Designing a nanobody against a cubilin CUB domain

The target is a CUB domain of human cubilin: GNDNIVGTHGKVASPFWPENYPHNSNYQWTVNVNASHVVHGRILEMDIEEIQNCYYDKLRIYDGPSIHARLIGAYCGTQTESFSSTGNSLTFHFYSDSSISGKGFLLEWFAV

The starting nanobody, numbered sequentially like the target: QVQLQESGGGSVQAGGSLKLSCAASGRTDGIRDMGWFRQAPGQDREFVATIFSDGGTGYADSVKGRFTISRDNAKNTGYLQMNSLKPEDTAVYYCAAEVRDRYYGGYYDLYWGQGTQVTVSS

Here is the predicted structure of the unmutated complex.
């Protein structure tokens, strides 16, 4: 699935949050804020299966309006991180395979 | 708000079949994904199956090949066809649906049905 989000603040979570995320998830969220602002966000909770340096299940965060933008990082396990875009857009991509899952992730974002 | 009503639970012998239904009512235009979970006494709730809004599906390993999830969007109803049932499938089965949050764009709230008992005798 794909979500295009416009606003000044919000939340993004894995499917079925706070239950374990389903197998074979492939979701993207693109946050767009006012052109004079950037997007700042925080991972509030994460419990994503950590195998082979996030090879299988992961949350990727991109500095821009699509997954073709610069990758800020790939996250799994129990990481809690803050991040910011350089422009007015940020993209999140969550992927899971057909194996063991965890609770997933919850993040918040705001225009700054 | 969304209400979810399960039906189709009951008792069967091992090897038998049951078909569960989950009818959604209320603000159903905000529903994205639907799923089934189950909980046996003294155990944590576990994932069984999901059907995504685009028609894709996911299954727990313990039910793969035996259970089939489907949905009828015109009737706002999800289904779980359970074949080749085993005593270890005995549990309360819960329907779940994600509904678009009114306040947080891009966020979905999880709604639950009341549960329906499935009992499989050896």
């Amino acid at each position: 699935g794909n979500d295009n989000i416009v606003g000044t603040h919000g939340k993004v979570a894995s499917p079925f949050w706070p239950e374990n995320y389903p197998h074979n998830s492939n979701y993207q969220w693109t946050v767009n804020v006012n052109a004079s602002h950037v997007v700042h966000g925080r991972i509030l909770e994460m419990d994503i299966e950590e195998i082979q340096n996030c090879y299988y299940d992961k949350l990727r965060i991109y500095d821009g309006p699509s997954i073709h933008a610069r990758l800020i990082g790939a996250y799994c396990g129990t990481q809690t991180e803050s991040f910011s875009s350089t422009g007015n857009s940020l993209t999140f991509h969550f992927y899971s395979d057909s194996s063991i899952s965890g609770k997933g992730f919850l993040l918040e974002w705001f225009a700054v | 708000q969304v209400q979810l009503q399960e039906s189709g639970g009951g008792s069967v012998q091992a090897g038998g079949s049951l078909k569960l239904s989950c009818a959604a009512s209320g603000r159903t235009d905000g529903i994205r994904d639907m799923g089934w979970f189950r909980q046996a006494p003294g155990q944590d709730r576990e994932f069984v199956a999901t059907i995504f809004s685009d028609g894709g599906t996911g299954y727990a390993d313990s039910v793969k090949g035996r259970f089939t999830i489907s949905r009828d969007n015109a009737k706002n109803t999800g289904y779980l066809q359970m074949n080749s049932l085993k005593p270890e499938d005995t549990a309360v089965y819960y329907c779940a649906a994600e509904v678009r949050d009114r306040y947080y764009g891009g966020y979905y709230d999880l709604y639950w049905g009341q549960g329906t008992q499935v009992t499989v005798s050896s």

All structures and binding effects here are computed predictions, and none is an experimental measurement.

Round 1 makes the replacement Phe52→Tyr in the binder's CDR2, where the phenylalanine rests against the target's Pro22, Asn24 and Tyr27. Predicted affinity is higher, and this design becomes the current lead. The tyrosine keeps only Tyr27 as a partner, while the binder's Arg32 gains a hydrogen bond to that same residue. The benefit may come from a small resettling around Tyr27.

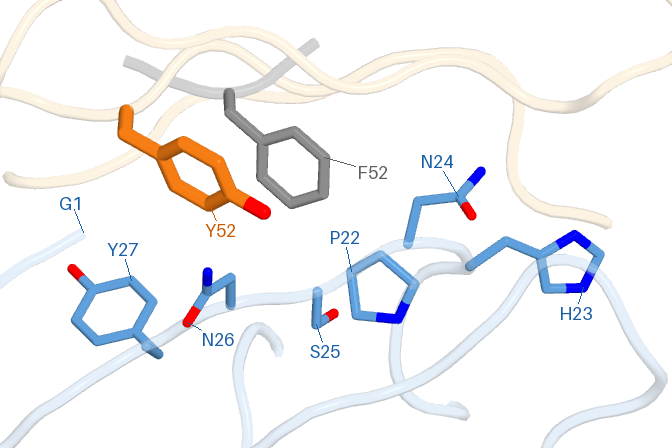
Phe52→Tyr near the target's Pro22, Asn24 and Tyr27, with the old side chain gray, the new one orange and target residues blue. In every panel, a dashed line is a polar contact in that particular model; only those that persist from model to model count as bonds in the text.

Round 2 tries Gly106→Arg in CDR3. The glycine lightly brushes the target's Asp3, Ile5, Lys11, Val12 and Trp29. The predicted effect is strongly negative, and no reliable binding pose emerges. A long side chain probably lacks room where the loop runs this close to the target.

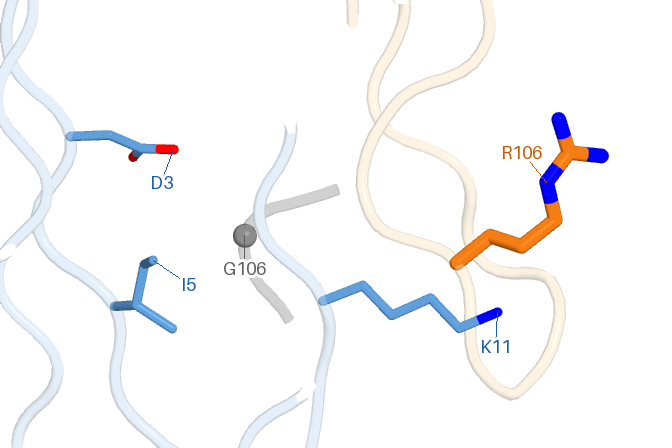
Gly106→Arg overlaid on the earlier pose, with the target's Asp3, Ile5 and Lys11.

Round 3 tests Arg32→Glu in CDR1. The arginine forms a salt bridge with the target's Asp3, and both packs against and hydrogen-bonds to its Tyr27. Predicted affinity is much lower, and the complex cannot be modelled with confidence. Placing a negative charge near Asp3 plausibly turns attraction into repulsion.

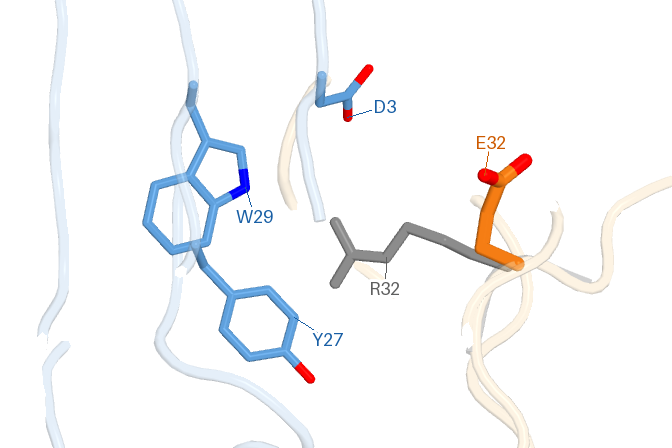
Arg32→Glu with the target's Asp3, Tyr27 and Trp29.

Round 4 brings Gly106→Pro, at the CDR3 glycine that skims the target around Ile5 and Lys11. The result is a large drop in predicted affinity. Proline packs against Ile5, but the binder's Asp33 loses its hydrogen bond to the target's Tyr27. As with arginine, added bulk may be the problem, and proline also restricts the backbone.

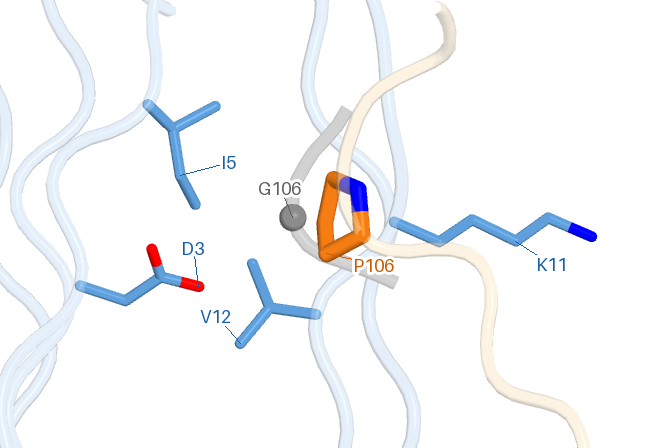
Gly106→Pro with the target's Asp3, Ile5, Lys11 and Val12.

Round 5 pairs Glu98→Asp with Tyr104→Phe in CDR3. The glutamate lies against the target's Pro15 and Phe16 and hydrogen-bonds to the Phe16 backbone, while the tyrosine covers its His9, Gly10 and Lys11. Predicted affinity is about the same, so the current lead stays. Asp98 preserves the Phe16 contacts and Phe104 still meets Lys11, which may be what matters most at these positions.

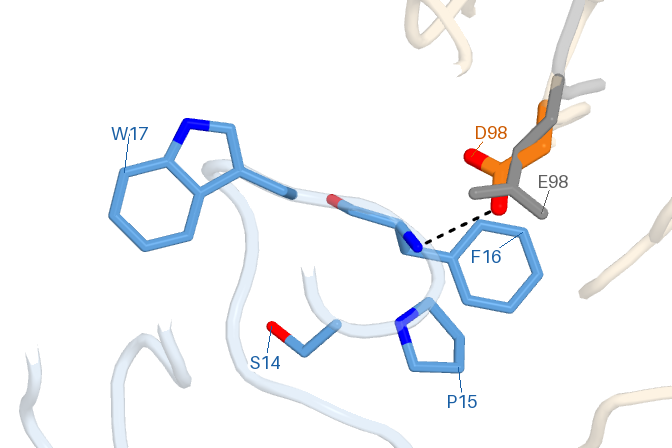
Glu98→Asp beside the target's Pro15 and Phe16.

Round 6 combines Arg32→Asn in CDR1 with Gly58→Asn in CDR2. The arginine engages the target's Asp3 and Tyr27, whereas the glycine has no lasting contact. The predicted effect is positive, and both replacements enter the current lead. Asn32 has no stable partner, but Asn58 hydrogen-bonds to the target's His23 backbone and packs against its Asn24. The binder's Tyr59 backbone and Asp61 also gain hydrogen bonds to Asn24. This polar network is a plausible explanation, though neither replacement is tested alone. The salt bridge from position 32 appears dispensable.

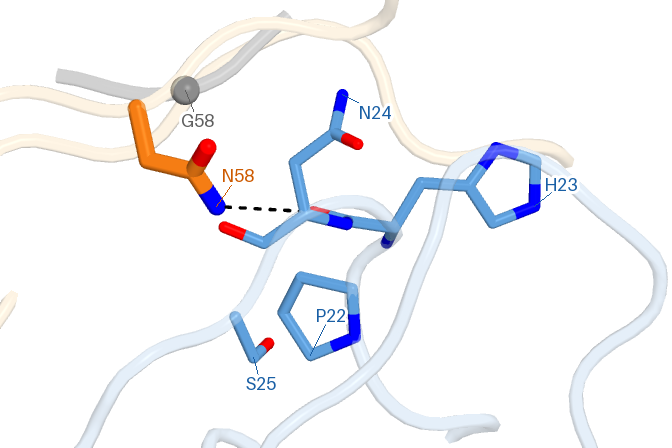
Gly58→Asn with the target's Pro22, His23, Asn24 and Ser25.

Round 7 introduces Asp33→Pro in CDR1, where the aspartate hydrogen-bonds to the target's Tyr27. The predicted effect is neutral, and the replacement is not kept. Proline leans on the target's Phe16, and the binder's Asn32 picks up a hydrogen bond to Tyr27, perhaps compensating for the one removed.

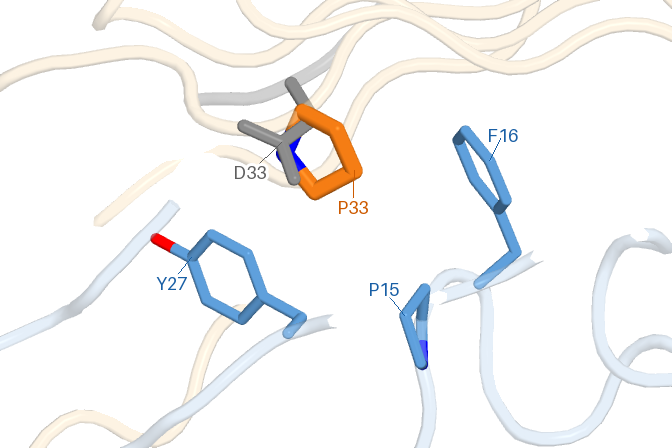
Asp33→Pro with the target's Pro15, Phe16 and Tyr27.

Round 8 examines Tyr108→Ser in CDR3. The tyrosine hydrogen-bonds to the target's Asp3. Predicted affinity hardly moves, and the current lead stands. Serine makes no persistent contact, while the binder's Asp54 reaches the target's Gly1 and Asn2. The bond to Asp3 seems either minor or easily offset.

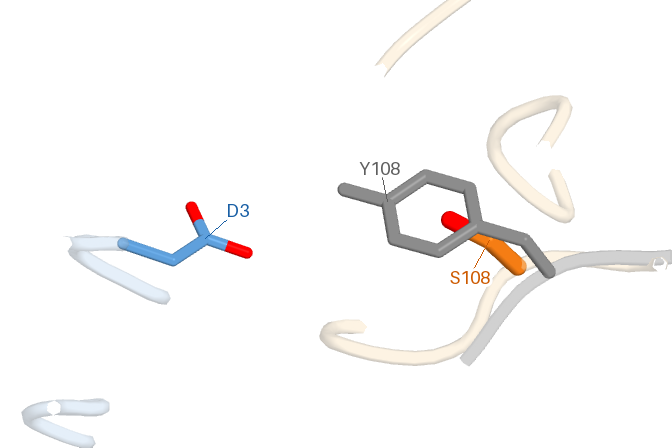
Tyr108→Ser with the target's Asp3.

Round 9 joins Glu98→Asp to Gly106→Trp. The glutamate holds the target's Phe16, and the glycine's backbone now hydrogen-bonds to the target's Asp3 and Ala13. Predicted affinity is lower. Asp98 keeps its contacts and Trp106 finds the target's Ile5 and Lys11 backbone, but the pose shifts, and the binder's Tyr107 loses its packing on Lys11, Ala13 and Leu106. The tryptophan's bulk is the likelier cause, since Asp98 is tolerated in round 5.

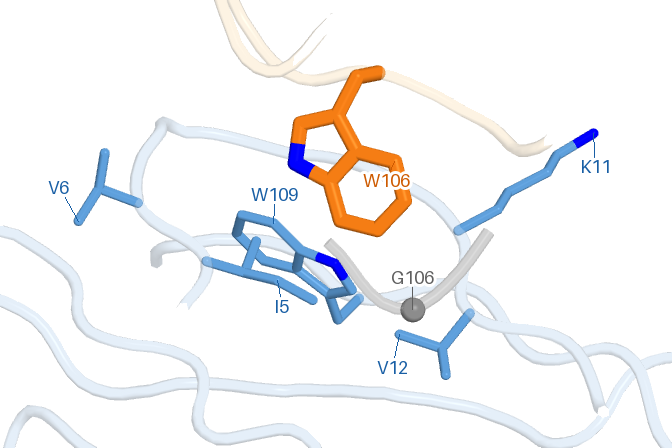
Gly106→Trp near the target's Ile5, Lys11 and Trp109, with the old binder overlaid on the new pose.

Round 10 makes the replacement Gly105→Ala in CDR3, where the glycine only grazes the target's Asp3, Ile5 and Lys11. The predicted effect is positive, and the current lead takes on Ala105. Alanine packs against the target's Trp109, and the backbones of the binder's Ala105 and Tyr107 both hydrogen-bond to the target's Lys11 backbone. A methyl group probably supplies a little hydrophobic contact while steadying the loop along this strand.

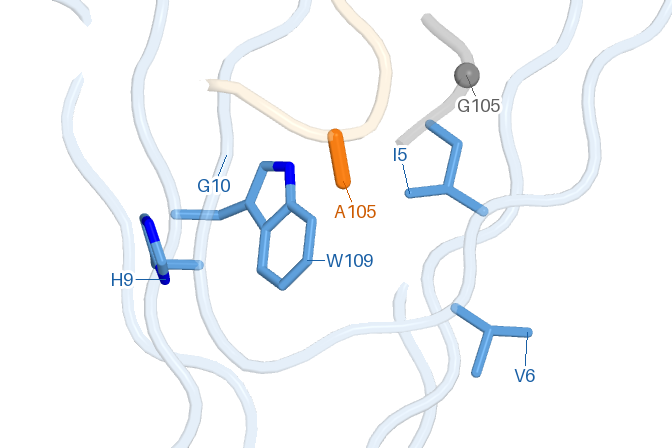
Gly105→Ala near the target's Ile5, Gly10 and Trp109, with the old binder overlaid on the new pose.

Round 11 tries Gly35→Ser at the end of CDR1. The glycine has only faint contact with the target's Phe16. Predicted affinity is far lower. Serine presses on Phe16, while the binder's Asn58 loses the target's His23 and Asn24. The space left by glycine may accommodate the Phe16 ring, so that even a small side chain disturbs the fit.

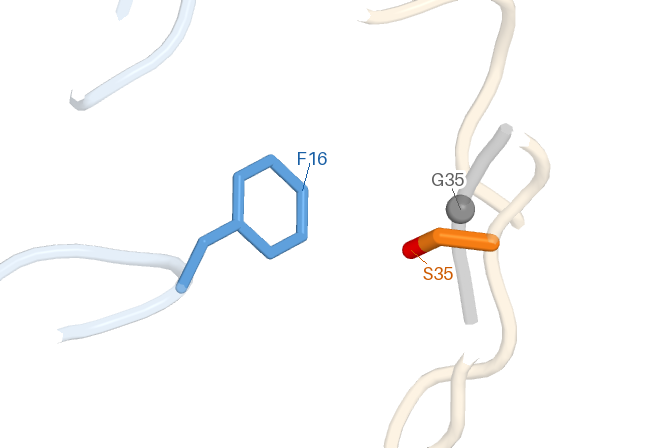
Gly35→Ser with the target's Phe16.

Round 12 tests Ser53→Gly, at a CDR2 position with no regular partner on the target. Predicted affinity is essentially unchanged, and the serine is retained. Glycine makes no lasting contact either, as expected for a position outside the interface.

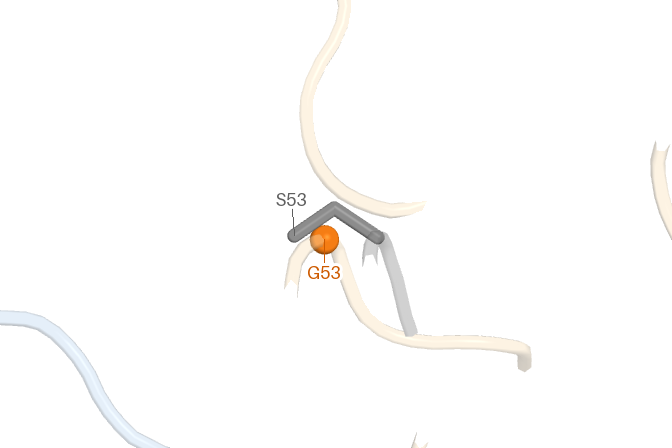
Ser53→Gly, with no target residue close enough to draw.

Round 13 couples Asn32→Ser in CDR1 with Tyr103→Leu in CDR3. The old residues make only glancing contact, with the target's Tyr27 and His9 respectively. There is no clear predicted effect, so neither replacement is kept. Ser32 has no stable partner, and Leu103 hydrogen-bonds to His9 through its backbone. Both side chains appear peripheral.

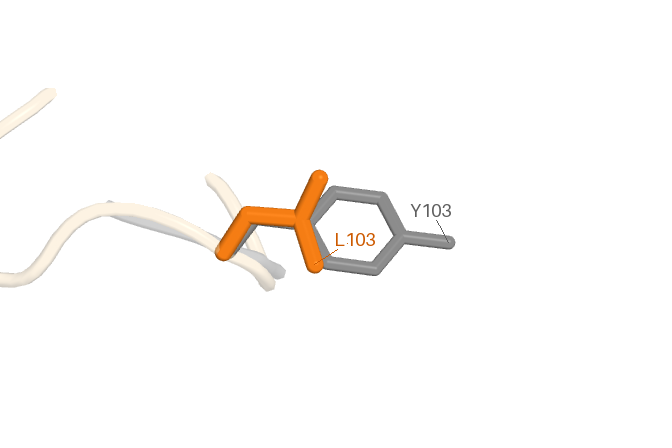
Tyr103→Leu, with no target residue close enough to draw.

Round 14 combines Gly35→Arg with Tyr104→Ser. The glycine sits just within reach of the target's Phe16, and the tyrosine rests on its Gly10 and Lys11. The predicted effect is strongly negative, with no dependable pose. Crowding of Phe16 would agree with round 11, although losing the aromatic ring at position 104 may also contribute.

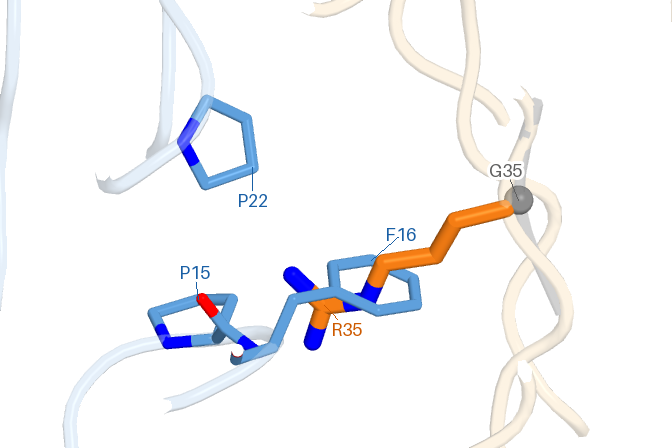
Gly35→Arg overlaid on the earlier pose, with the target's Pro15, Phe16 and Pro22.

Round 15 pairs Gly106→Pro with Tyr107→Gly. The glycine skims the target around Lys11, while the tyrosine packs against the target's Lys11, Ala13, Trp17 and Leu106 and hydrogen-bonds to Lys11, backbone to backbone. Predicted affinity falls steeply. Pro106 scarcely reaches Lys11, Gly107 has no lasting contact, and the binder's Tyr104 and Ala105 lose their packing too. This stretch of CDR3 seems to peel away, but proline alone is unfavorable in round 4, so the tyrosine's share is uncertain.

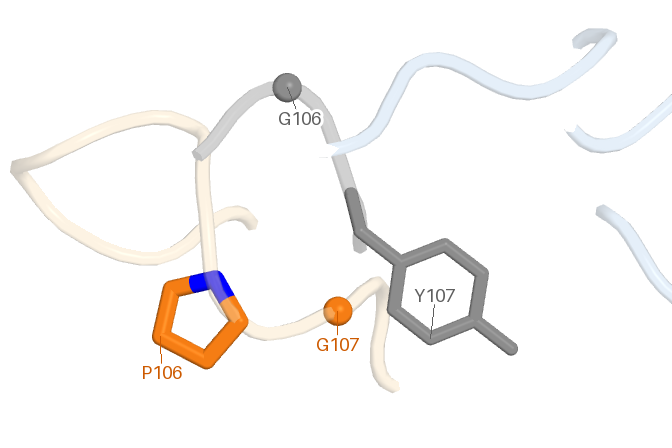
Gly106→Pro and Tyr107→Gly, with the old binder overlaid on the new pose and no target residue close enough to draw.

Round 16 tries Tyr108→Phe with Leu110→Tyr in CDR3. The tyrosine hydrogen-bonds to the target's Asp3, and the leucine lies against its Phe16 and Pro18. Predicted affinity is much lower, and the binder's placement becomes uncertain. Because round 8 gives up the same hydrogen bond without a predicted cost, the likelier cause is a larger residue at position 110 crowding the Phe16 loop.

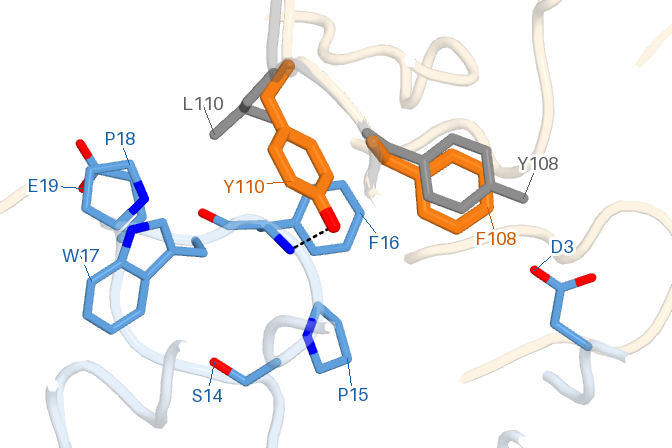
Tyr108→Phe and Leu110→Tyr with the target's Asp3, Phe16 and Pro18.

Round 17 combines Tyr52→Met with Tyr108→Met. The first tyrosine packs against the target's Gly1 and Tyr27, and the second hydrogen-bonds to its Asp3. Predicted affinity is higher, and both replacements join the current lead. Met52 keeps the same partners, while Met108 makes only slight contact with Asp3. The binder's Arg100 now forms a salt bridge with Asp3, and its Asp33 packs against the target's Phe16. Flexible methionines may let these neighbors settle better, but their separate contributions are unknown.

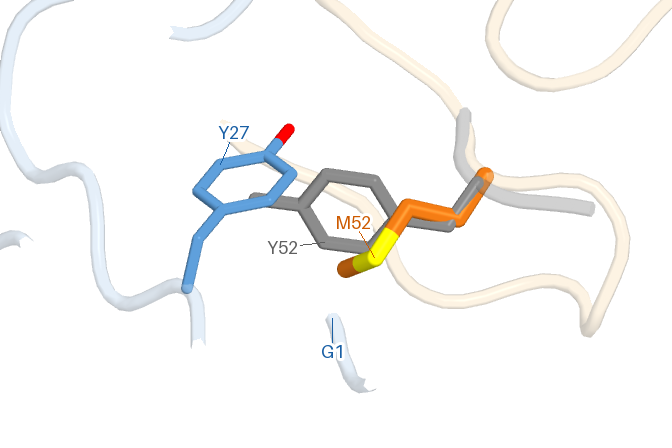
Tyr52→Met with the target's Gly1 and Tyr27.

This lead is the best design overall, with a confidently modelled interface and much higher predicted affinity than the start. It carries Arg32→Asn, Phe52→Met, Gly58→Asn, Gly105→Ala and Tyr108→Met.

Its sequence is: QVQLQESGGGSVQAGGSLKLSCAASGRTDGINDMGWFRQAPGQDREFVATIMSDGGTNYADSVKGRFTISRDNAKNTGYLQMNSLKPEDTAVYYCAAEVRDRYYAGYMDLYWGQGTQVTVSS

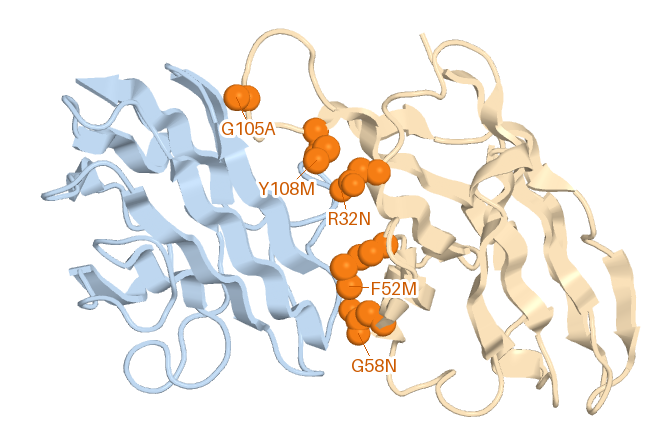
The final complex, with the target pale blue, the binder pale orange and side chains that differ from the start as orange spheres.

The predictions favor a binder that cradles the target's Phe16 without crowding it. Binder residues Asp33, Phe37, Thr50, Ala96, Glu98 and Leu110 surround that residue, with glycine at 35 apparently leaving it room and an acidic side chain at 98 bonding to its backbone. Beside it, the binder's framework residues Phe37, Arg45 and Trp112 hold the target's Glu19, and Phe47 covers its Pro22 and His23, although these positions are never varied.

Along the target's Lys11 strand, the favored CDR3 has an aromatic residue at 104, alanine at 105, glycine at 106 and tyrosine at 107. The target's His23 and Asn24 suit polar partners such as the binder's Asn58 and Asp61. Its Tyr27 accepts aromatic or methionine packing from position 52, and its Asp3 pairs with the binder's Arg100.

The predictions argue against replacing the binder's glycines at 35 and 106, against a negative charge at 32 and, less certainly, against enlarging Leu110 or removing the rings at 104 and 107. Positions 53, 103 and 108 appear more forgiving.